User: The target is a DUF1795 domain-containing protein from Calditrichota.

Target sequence: MDYGNALLRRLREEQDKGIYADPRQKLYYVSHQEGEFQFQVRFQEVEKVGIVLDYISIAKEPPIQDVEEINRRLDEQADAVQKRITFLLEDFKLIEMDSQNKRAQLRSYPPYKEEDSRYYYEIVLDEGTRVHFQRYQYSSKQRRYEKVTSQMTVESFTRLINELTDILK

Starting minibinder: MKELIKEILEKIIDEYPDAYEELLFAYDDDINPNPELLAAIVEAMEKYGIDLEEFAEVIKEERHVPRFVFIRFIKKYLEEN

Here is the predicted structure of the unmutated complex.
Amino acid sequence: MDYGNALLRRLREEQDKGIYADPRQKLYYVSHQEGEFQFQVRFQEVEKVGIVLDYISIAKEPPIQDVEEINRRLDEQADAVQKRITFLLEDFKLIEMDSQNKRAQLRSYPPYKEEDSRYYYEIVLDEGTRVHFQRYQYSSKQRRYEKVTSQMTVESFTRLINELTDILK
Amino acid sequence: MKELIKEILEKIIDEYPDAYEELLFAYDDDINPNPELLAAIVEAMEKYGIDLEEFAEVIKEERHVPRFVFIRFIKKYLEEN
């Protein structure tokens, strides 16, 4: 199954309806189930070759209860993210393995520097069955961070979806 | 308690903005954040009786400093001082 292309078609269908889920931020929300996976995507725009992406969440059913299996999966998944998610501007680095809360946190490194701003992606692996993808901006002028959109090709987007889905398997 | 920690963070980061940025991006083991920032945080935690885990959760949520990174540097500072 090509989850990336299936999801991309759903994003285009949602955009064609022309109704923002969040009109203030001009965001479309898509919730899509395909096989054992539930996808949630927030985006501003999808064109022929590019997407302005806000957020991705992927969850695999069913949840895992065994803590030892969860921790083993998180270790394997964090390693896989670092080795396989290599087609964005920066590579990901494992920042925190939190076995107590069943999460692994990865960030792109080094952060992308532009004037007074630093940009970075974050991938959060959760309970061995979920992954979240978000971009952030740190403003040294305001001394605050915020969630921001990212621009990527639709090919990078579909590849990202397919790699993350395979990592969760 | 969360609002108190937010106020403490606002003041400390305004005083030590470069040290905060170092802490925010201190993913490598070789990074040593400015000890004055860490000292100010420890002093505030002692003054108000704030638990390290509670402070770590708020700084992660409000200022995006990874929790284990923050805890590691605070513990290292306490061992050296």

Reply: Every structure here is predicted, and every outcome rests on a computed interface score rather than a measurement.

User: What does Leu24→Ile do in the binder's second helix?

Reply: Leu24 rests against target Tyr138. Predicted affinity decreases, so the starting design stays. The variant cannot be placed reliably, leaving no contacts to explain the loss.

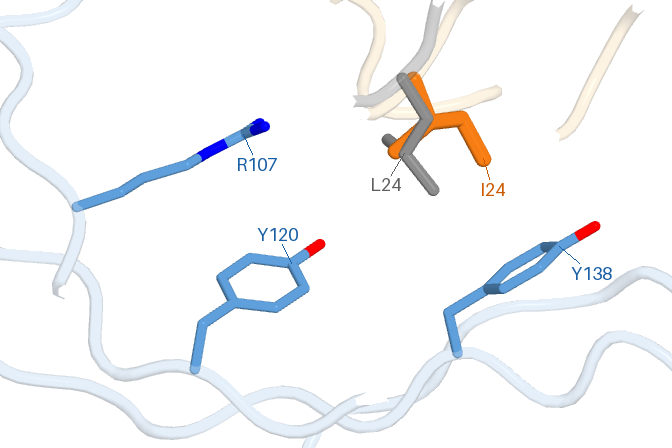
Leu24→Ile near target Arg107, Tyr120 and Tyr138, with the old side chain gray, the new one orange and target residues blue. Here and below, any dashes link polar atoms that lie close in one sampled model; some don't hold up in repeat predictions, and the text doesn't count them.

User: What about Phe25→Lys with Tyr27→Asn?

Reply: Phe25, in helix 2, lies against target Pro111, Arg118, Tyr120 and Tyr138. The binder's loop residue Tyr27 covers target Lys93, Ile95, Arg107 and Tyr109, hydrogen-bonding to that arginine. This design comes out far behind in the prediction, with no dependable pose. Losing both rings probably removes much of the buried surface.

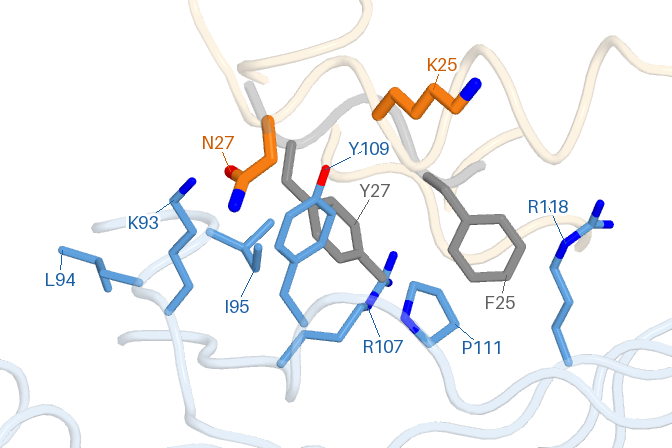
Phe25→Lys and Tyr27→Asn with target Ile95, Arg107, Tyr109, Pro111 and Arg118.

User: And Glu21→Ile with Glu61→Ile?

Reply: Glu21, in helix 2, forms a salt bridge with target Arg118 and touches Tyr138. Glu61, in binder helix 4, makes a backbone hydrogen bond to target Tyr145. Predicted affinity decreases sharply, and the binder's placement is uncertain. The lost charge pair may matter, though neither mutation is tested alone.

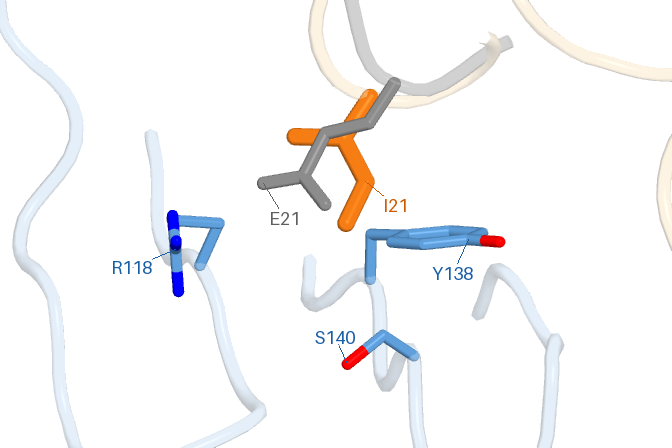
Glu21→Ile beside target Arg118, Tyr138 and Ser140.

User: How do Arg63→Ile and His64→Gln fare?

Reply: Arg63, in helix 4, hydrogen-bonds to the backbone of target Arg143. In the next binder loop, His64 nestles among target Arg107, Tyr120, Tyr136 and Tyr145, hydrogen-bonding to the first two. The pair is far inferior by the score, and no convincing complex emerges. Glutamine may fill that niche poorly, but losing the arginine could also contribute.

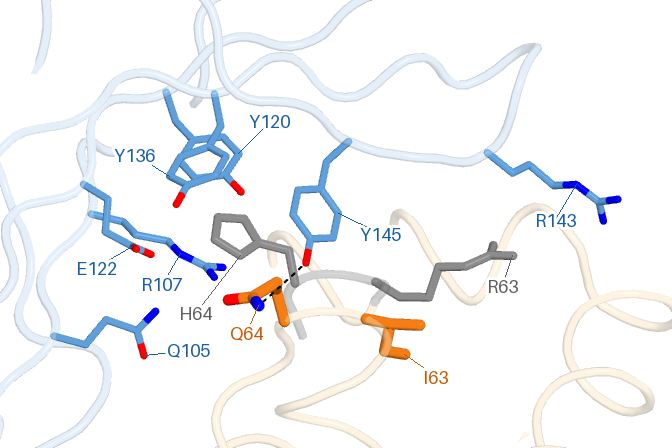
Arg63→Ile and His64→Gln among target Arg107, Tyr120, Tyr136, Arg143 and Tyr145.

User: What happens with Ile13→Val and Tyr20→Met?

Reply: Ile13, in helix 1, grazes target Arg143, while Tyr20, in binder helix 2, leans on target Tyr138. Predicted affinity increases, making this the best design so far. Val13 settles against target Arg143, Met20 has no lasting contact, and binder Glu21 gains packing with target Arg118 and a hydrogen bond to Ser140. Binder Phe25 loses target Tyr138. The smaller side chains may let the helices reseat.

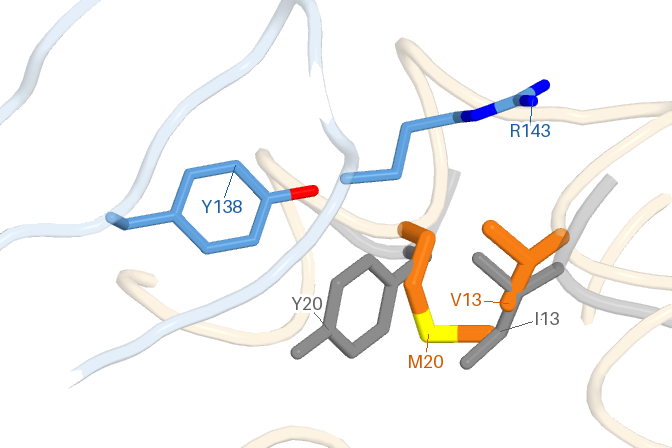
Ile13→Val and Tyr20→Met near target Tyr138 and Arg143.

User: On that background, what about Asp14→Trp and Asp28→Trp?

Reply: Asp14, in helix 1, pairs with target Arg143. The binder's loop residue Asp28 pairs with target Lys93 and hydrogen-bonds to Tyr109. The design is predicted to bind much more weakly and has no reliable pose. Tryptophan cannot make either salt bridge, and its bulk may crowd the interface.

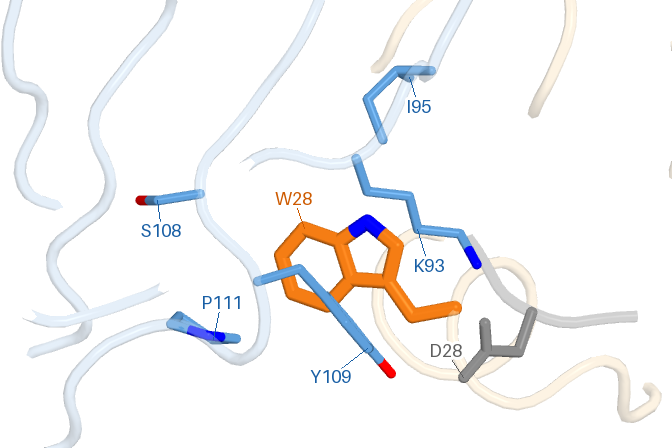
Asp28→Trp, overlaid on the earlier design's pose, near target Lys93, Ile95 and Tyr109.

User: And Phe68→Leu with Leu78→Lys?

Reply: Both sit in helix 5, where Phe68 touches target Glu96 and Leu78 has no regular target partner. This design comes out ahead in the prediction, and both mutations carry forward. Leu68 contacts target Glu96 and Asp98, and binder Arg67 and Leu68 gain backbone hydrogen bonds to that glutamate. Binder Phe25 regains target Tyr138. Leucine may let the backbone approach the target strand, although Lys78 could share the credit.

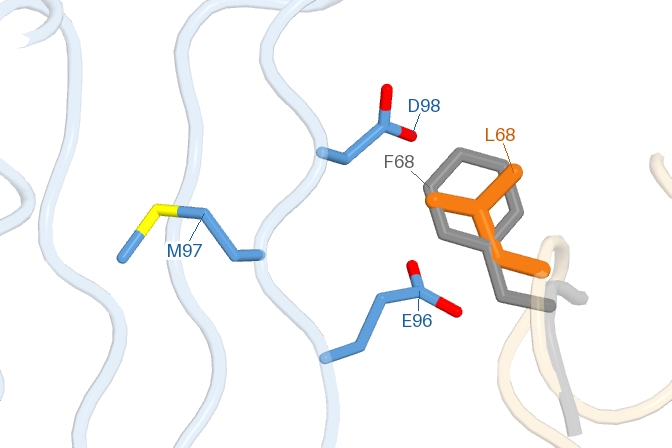
Phe68→Leu beside target Glu96, Met97 and Asp98.

User: What do Asp14→Glu and Phe25→Tyr do?

Reply: Asp14 still pairs with target Arg143, and Phe25 occupies the target patch around Pro111 and Tyr120. Predicted affinity decreases greatly. Glu14 loses the salt bridge, while Tyr25 loses target Tyr138 but keeps its other neighbours. One or both sites seem sensitive to even one extra heavy atom.

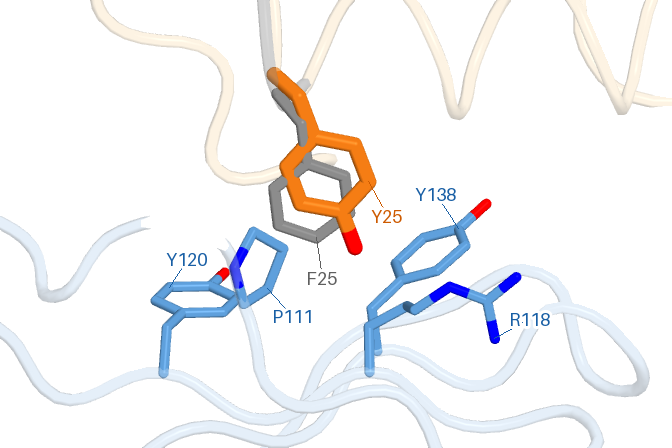
Phe25→Tyr against target Pro111, Arg118, Tyr120 and Tyr138.

User: How does Leu24→Ile behave in the best design so far?

Reply: Leu24 still touches target Tyr138. This time predicted affinity is essentially unchanged, and leucine stays. Ile24 keeps that contact and adds a backbone hydrogen bond to target Arg107. The mutation's effect evidently depends on the surrounding sequence.

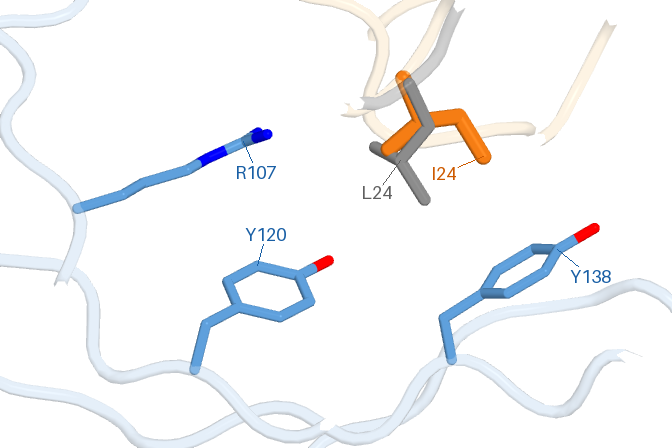
Leu24→Ile with target Arg107, Tyr120 and Tyr138.

User: What about Leu24→Tyr with Arg63→Tyr?

Reply: The old residues meet target Tyr138 and the Arg143 backbone, respectively. The result is far inferior by the score, without a trustworthy pose. Tyrosine may be too large at position 24, but the two effects cannot be separated.

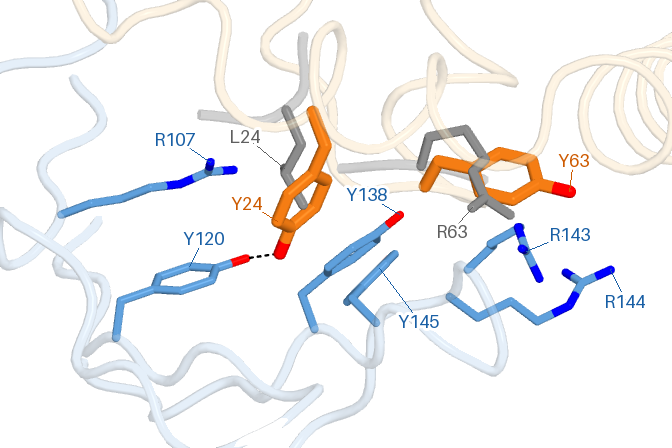
Leu24→Tyr and Arg63→Tyr near target Tyr120, Tyr138, Arg143 and Tyr145.

User: And Ala39→Gly?

Reply: Ala39, in helix 3, makes no sustained contact with the target. The design comes out level in the prediction and is not kept. Glycine makes none either, which probably explains the indifference.

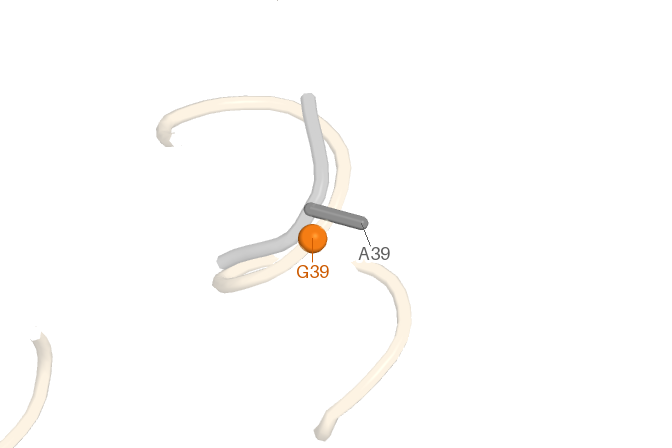
Ala39→Gly, with no target residue near enough to draw.

User: What does Lys60→His change?

Reply: Lys60, in helix 4, holds its positive charge near target Arg103. The variant is predicted to bind more tightly and becomes the best design so far. His60 only brushes target Gln105, Arg107 and Tyr145, so the likely benefit is that a mostly neutral side chain relieves repulsion.

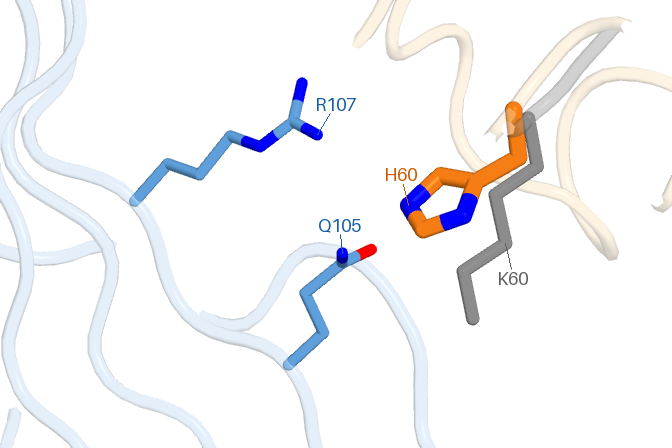
Lys60→His near target Gln105 and Arg107.

User: How about Asp28→Glu?

Reply: By now Asp28 only skims target Tyr109. Predicted affinity holds steady, so aspartate remains. Glu28 reaches target Lys93 for a salt bridge, whose benefit may be offset by the cost of ordering a longer side chain.

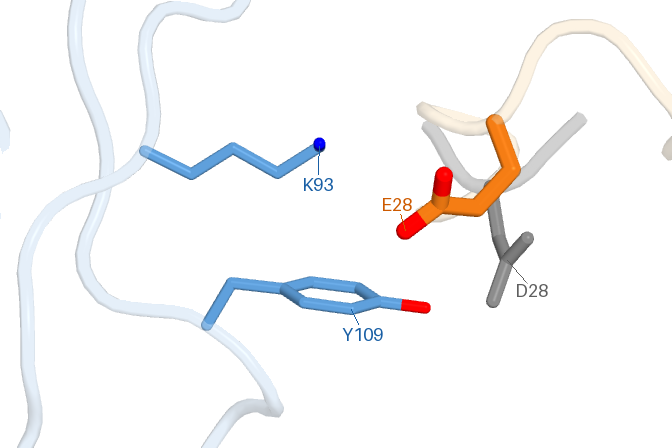
Asp28→Glu beside target Lys93 and Tyr109.

User: And Arg63→Tyr with Leu68→Arg?

Reply: Arg63 bonds to the target's Arg143 backbone, and Leu68 lies along target Glu96 and Asp98. This design comes out behind in the prediction. Tyr63 rests on target Arg143 and Arg68 on target Glu96, but both positions lose their hydrogen bonds, and no salt bridge appears. Binder Glu21 and Tyr27 also lose hydrogen bonds, suggesting a wider loosening.

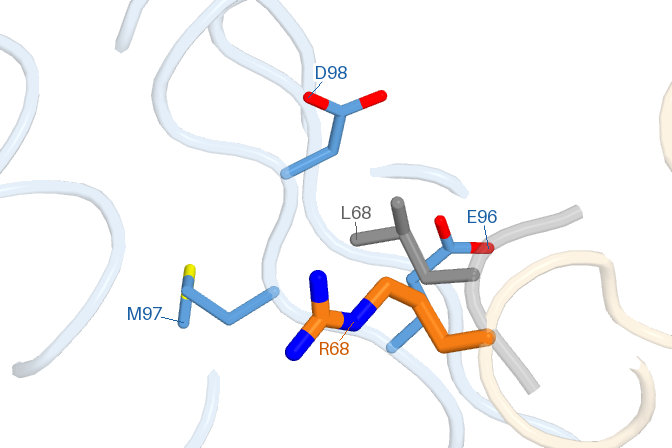
Leu68→Arg beside target Glu96, Met97 and Asp98.

User: What happens with Phe25→Met and Tyr27→Val?

Reply: The two rings cover the target patches around Pro111 and Ile95. Predicted affinity decreases. Met25 keeps target Pro111 and Arg118 but loses Tyr120 and Tyr138. Val27 keeps target Lys93, Ile95 and Tyr109 but loses Arg107. Hydrophobic replacements seem to supply only part of what the rings provide.

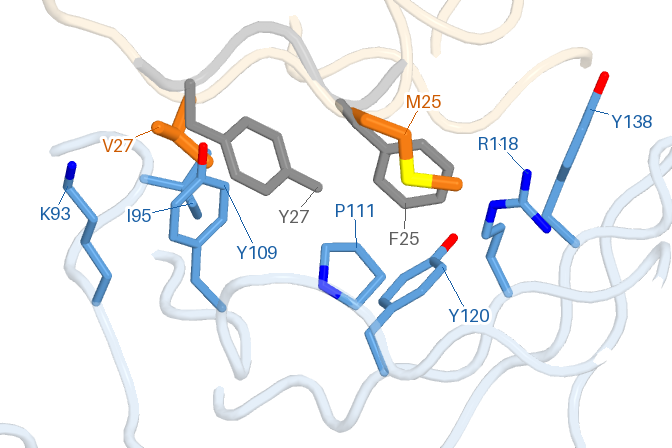
Phe25→Met and Tyr27→Val with target Ile95, Tyr109, Pro111, Arg118 and Tyr120.

User: What about Val13→Glu and His64→Asp?

Reply: Val13 touches target Arg143, and binder His64 fills the tyrosine-lined niche. The design is predicted to bind far more weakly. Glu13 hardly reaches its partner. Asp64 gains a salt bridge with target Arg107, but sits near the negative Glu122 and loses packing against Arg107, Tyr120 and Tyr136. Repulsion and poorer filling plausibly outweigh the new pair, though position 13 may contribute.

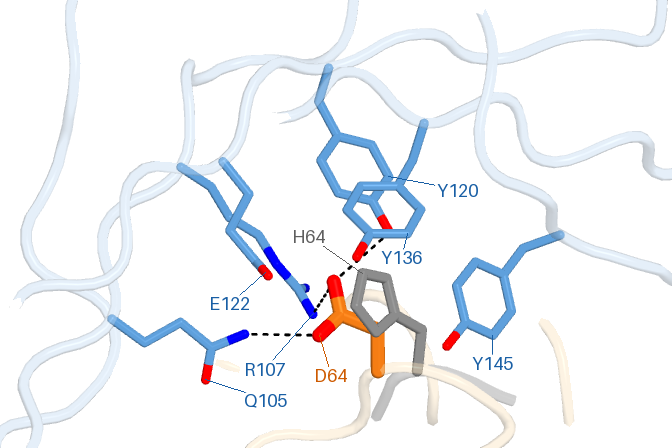
His64→Asp among target Arg107, Tyr120, Glu122, Tyr136 and Tyr145.

User: And Glu10→Asp with Arg63→His?

Reply: Glu10, in helix 1, pairs with target Arg144. Binder Arg63 sits near that same positive charge while bonding to the target's Arg143 backbone. The score shows little difference, and neither mutation is kept. Asp10 loses the salt bridge, and His63 lightly touches target Arg143 and Tyr145. Those bonds may be dispensable, or reduced repulsion may balance their loss.

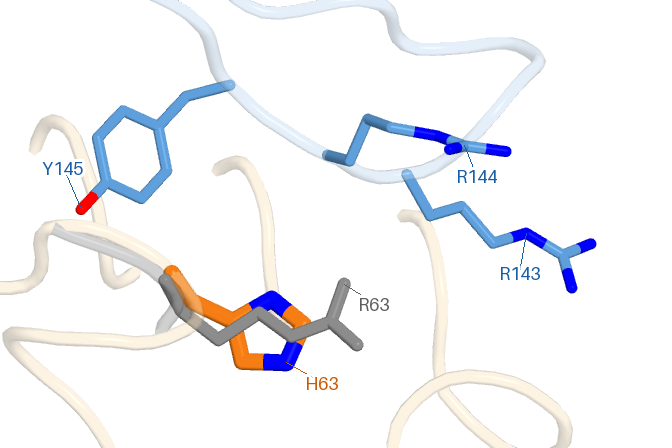
Arg63→His near target Arg143, Arg144 and Tyr145.

User: Which design is best overall?

Reply: The one carrying Ile13→Val, Tyr20→Met, Lys60→His, Phe68→Leu and Leu78→Lys, which comes out far ahead of the start in the prediction.

Its sequence: MKELIKEILEKIVDEYPDAMEELLFAYDDDINPNPELLAAIVEAMEKYGIDLEEFAEVIHEERHVPRLVFIRFIKKYKEEN

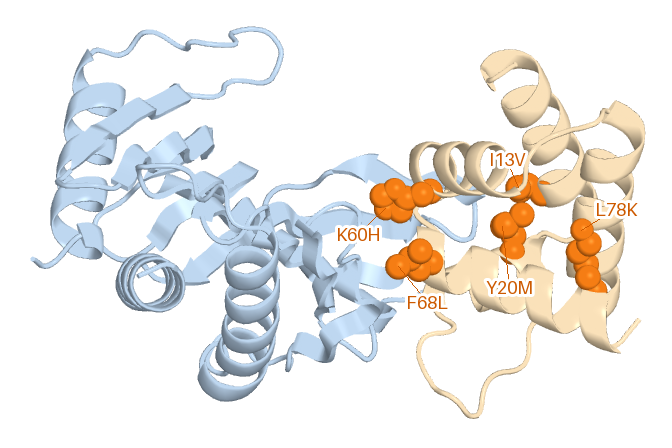
The final complex, with the target pale blue, the binder pale orange and side chains changed from the start as orange spheres.

User: What does this target want from a binder?

Reply: The predictions favor rings against its strands: binder Phe25 on target Pro111, Arg118, Tyr120 and Tyr138; binder Tyr27 across target Ile95, Arg107 and Tyr109; and binder His64 hydrogen-bonded to target Arg107 and Tyr120. The evidence for each comes from paired mutations.

Around this core, they favor an acidic binder residue 21 facing target Arg118, and modest hydrophobic side chains at binder positions 13, 24 and 68. The backbone of binder residues 67 to 69 bonds to target Glu96, while binder Arg67 pairs with target Asp98. At binder position 60, histidine is preferred to positively charged lysine.

They disfavor designs that strip the rings, put an acid at binder position 64 near target Glu122, or add bulk at binder positions 14, 24, 25 and 28. An extra salt bridge alone does not guarantee higher predicted affinity.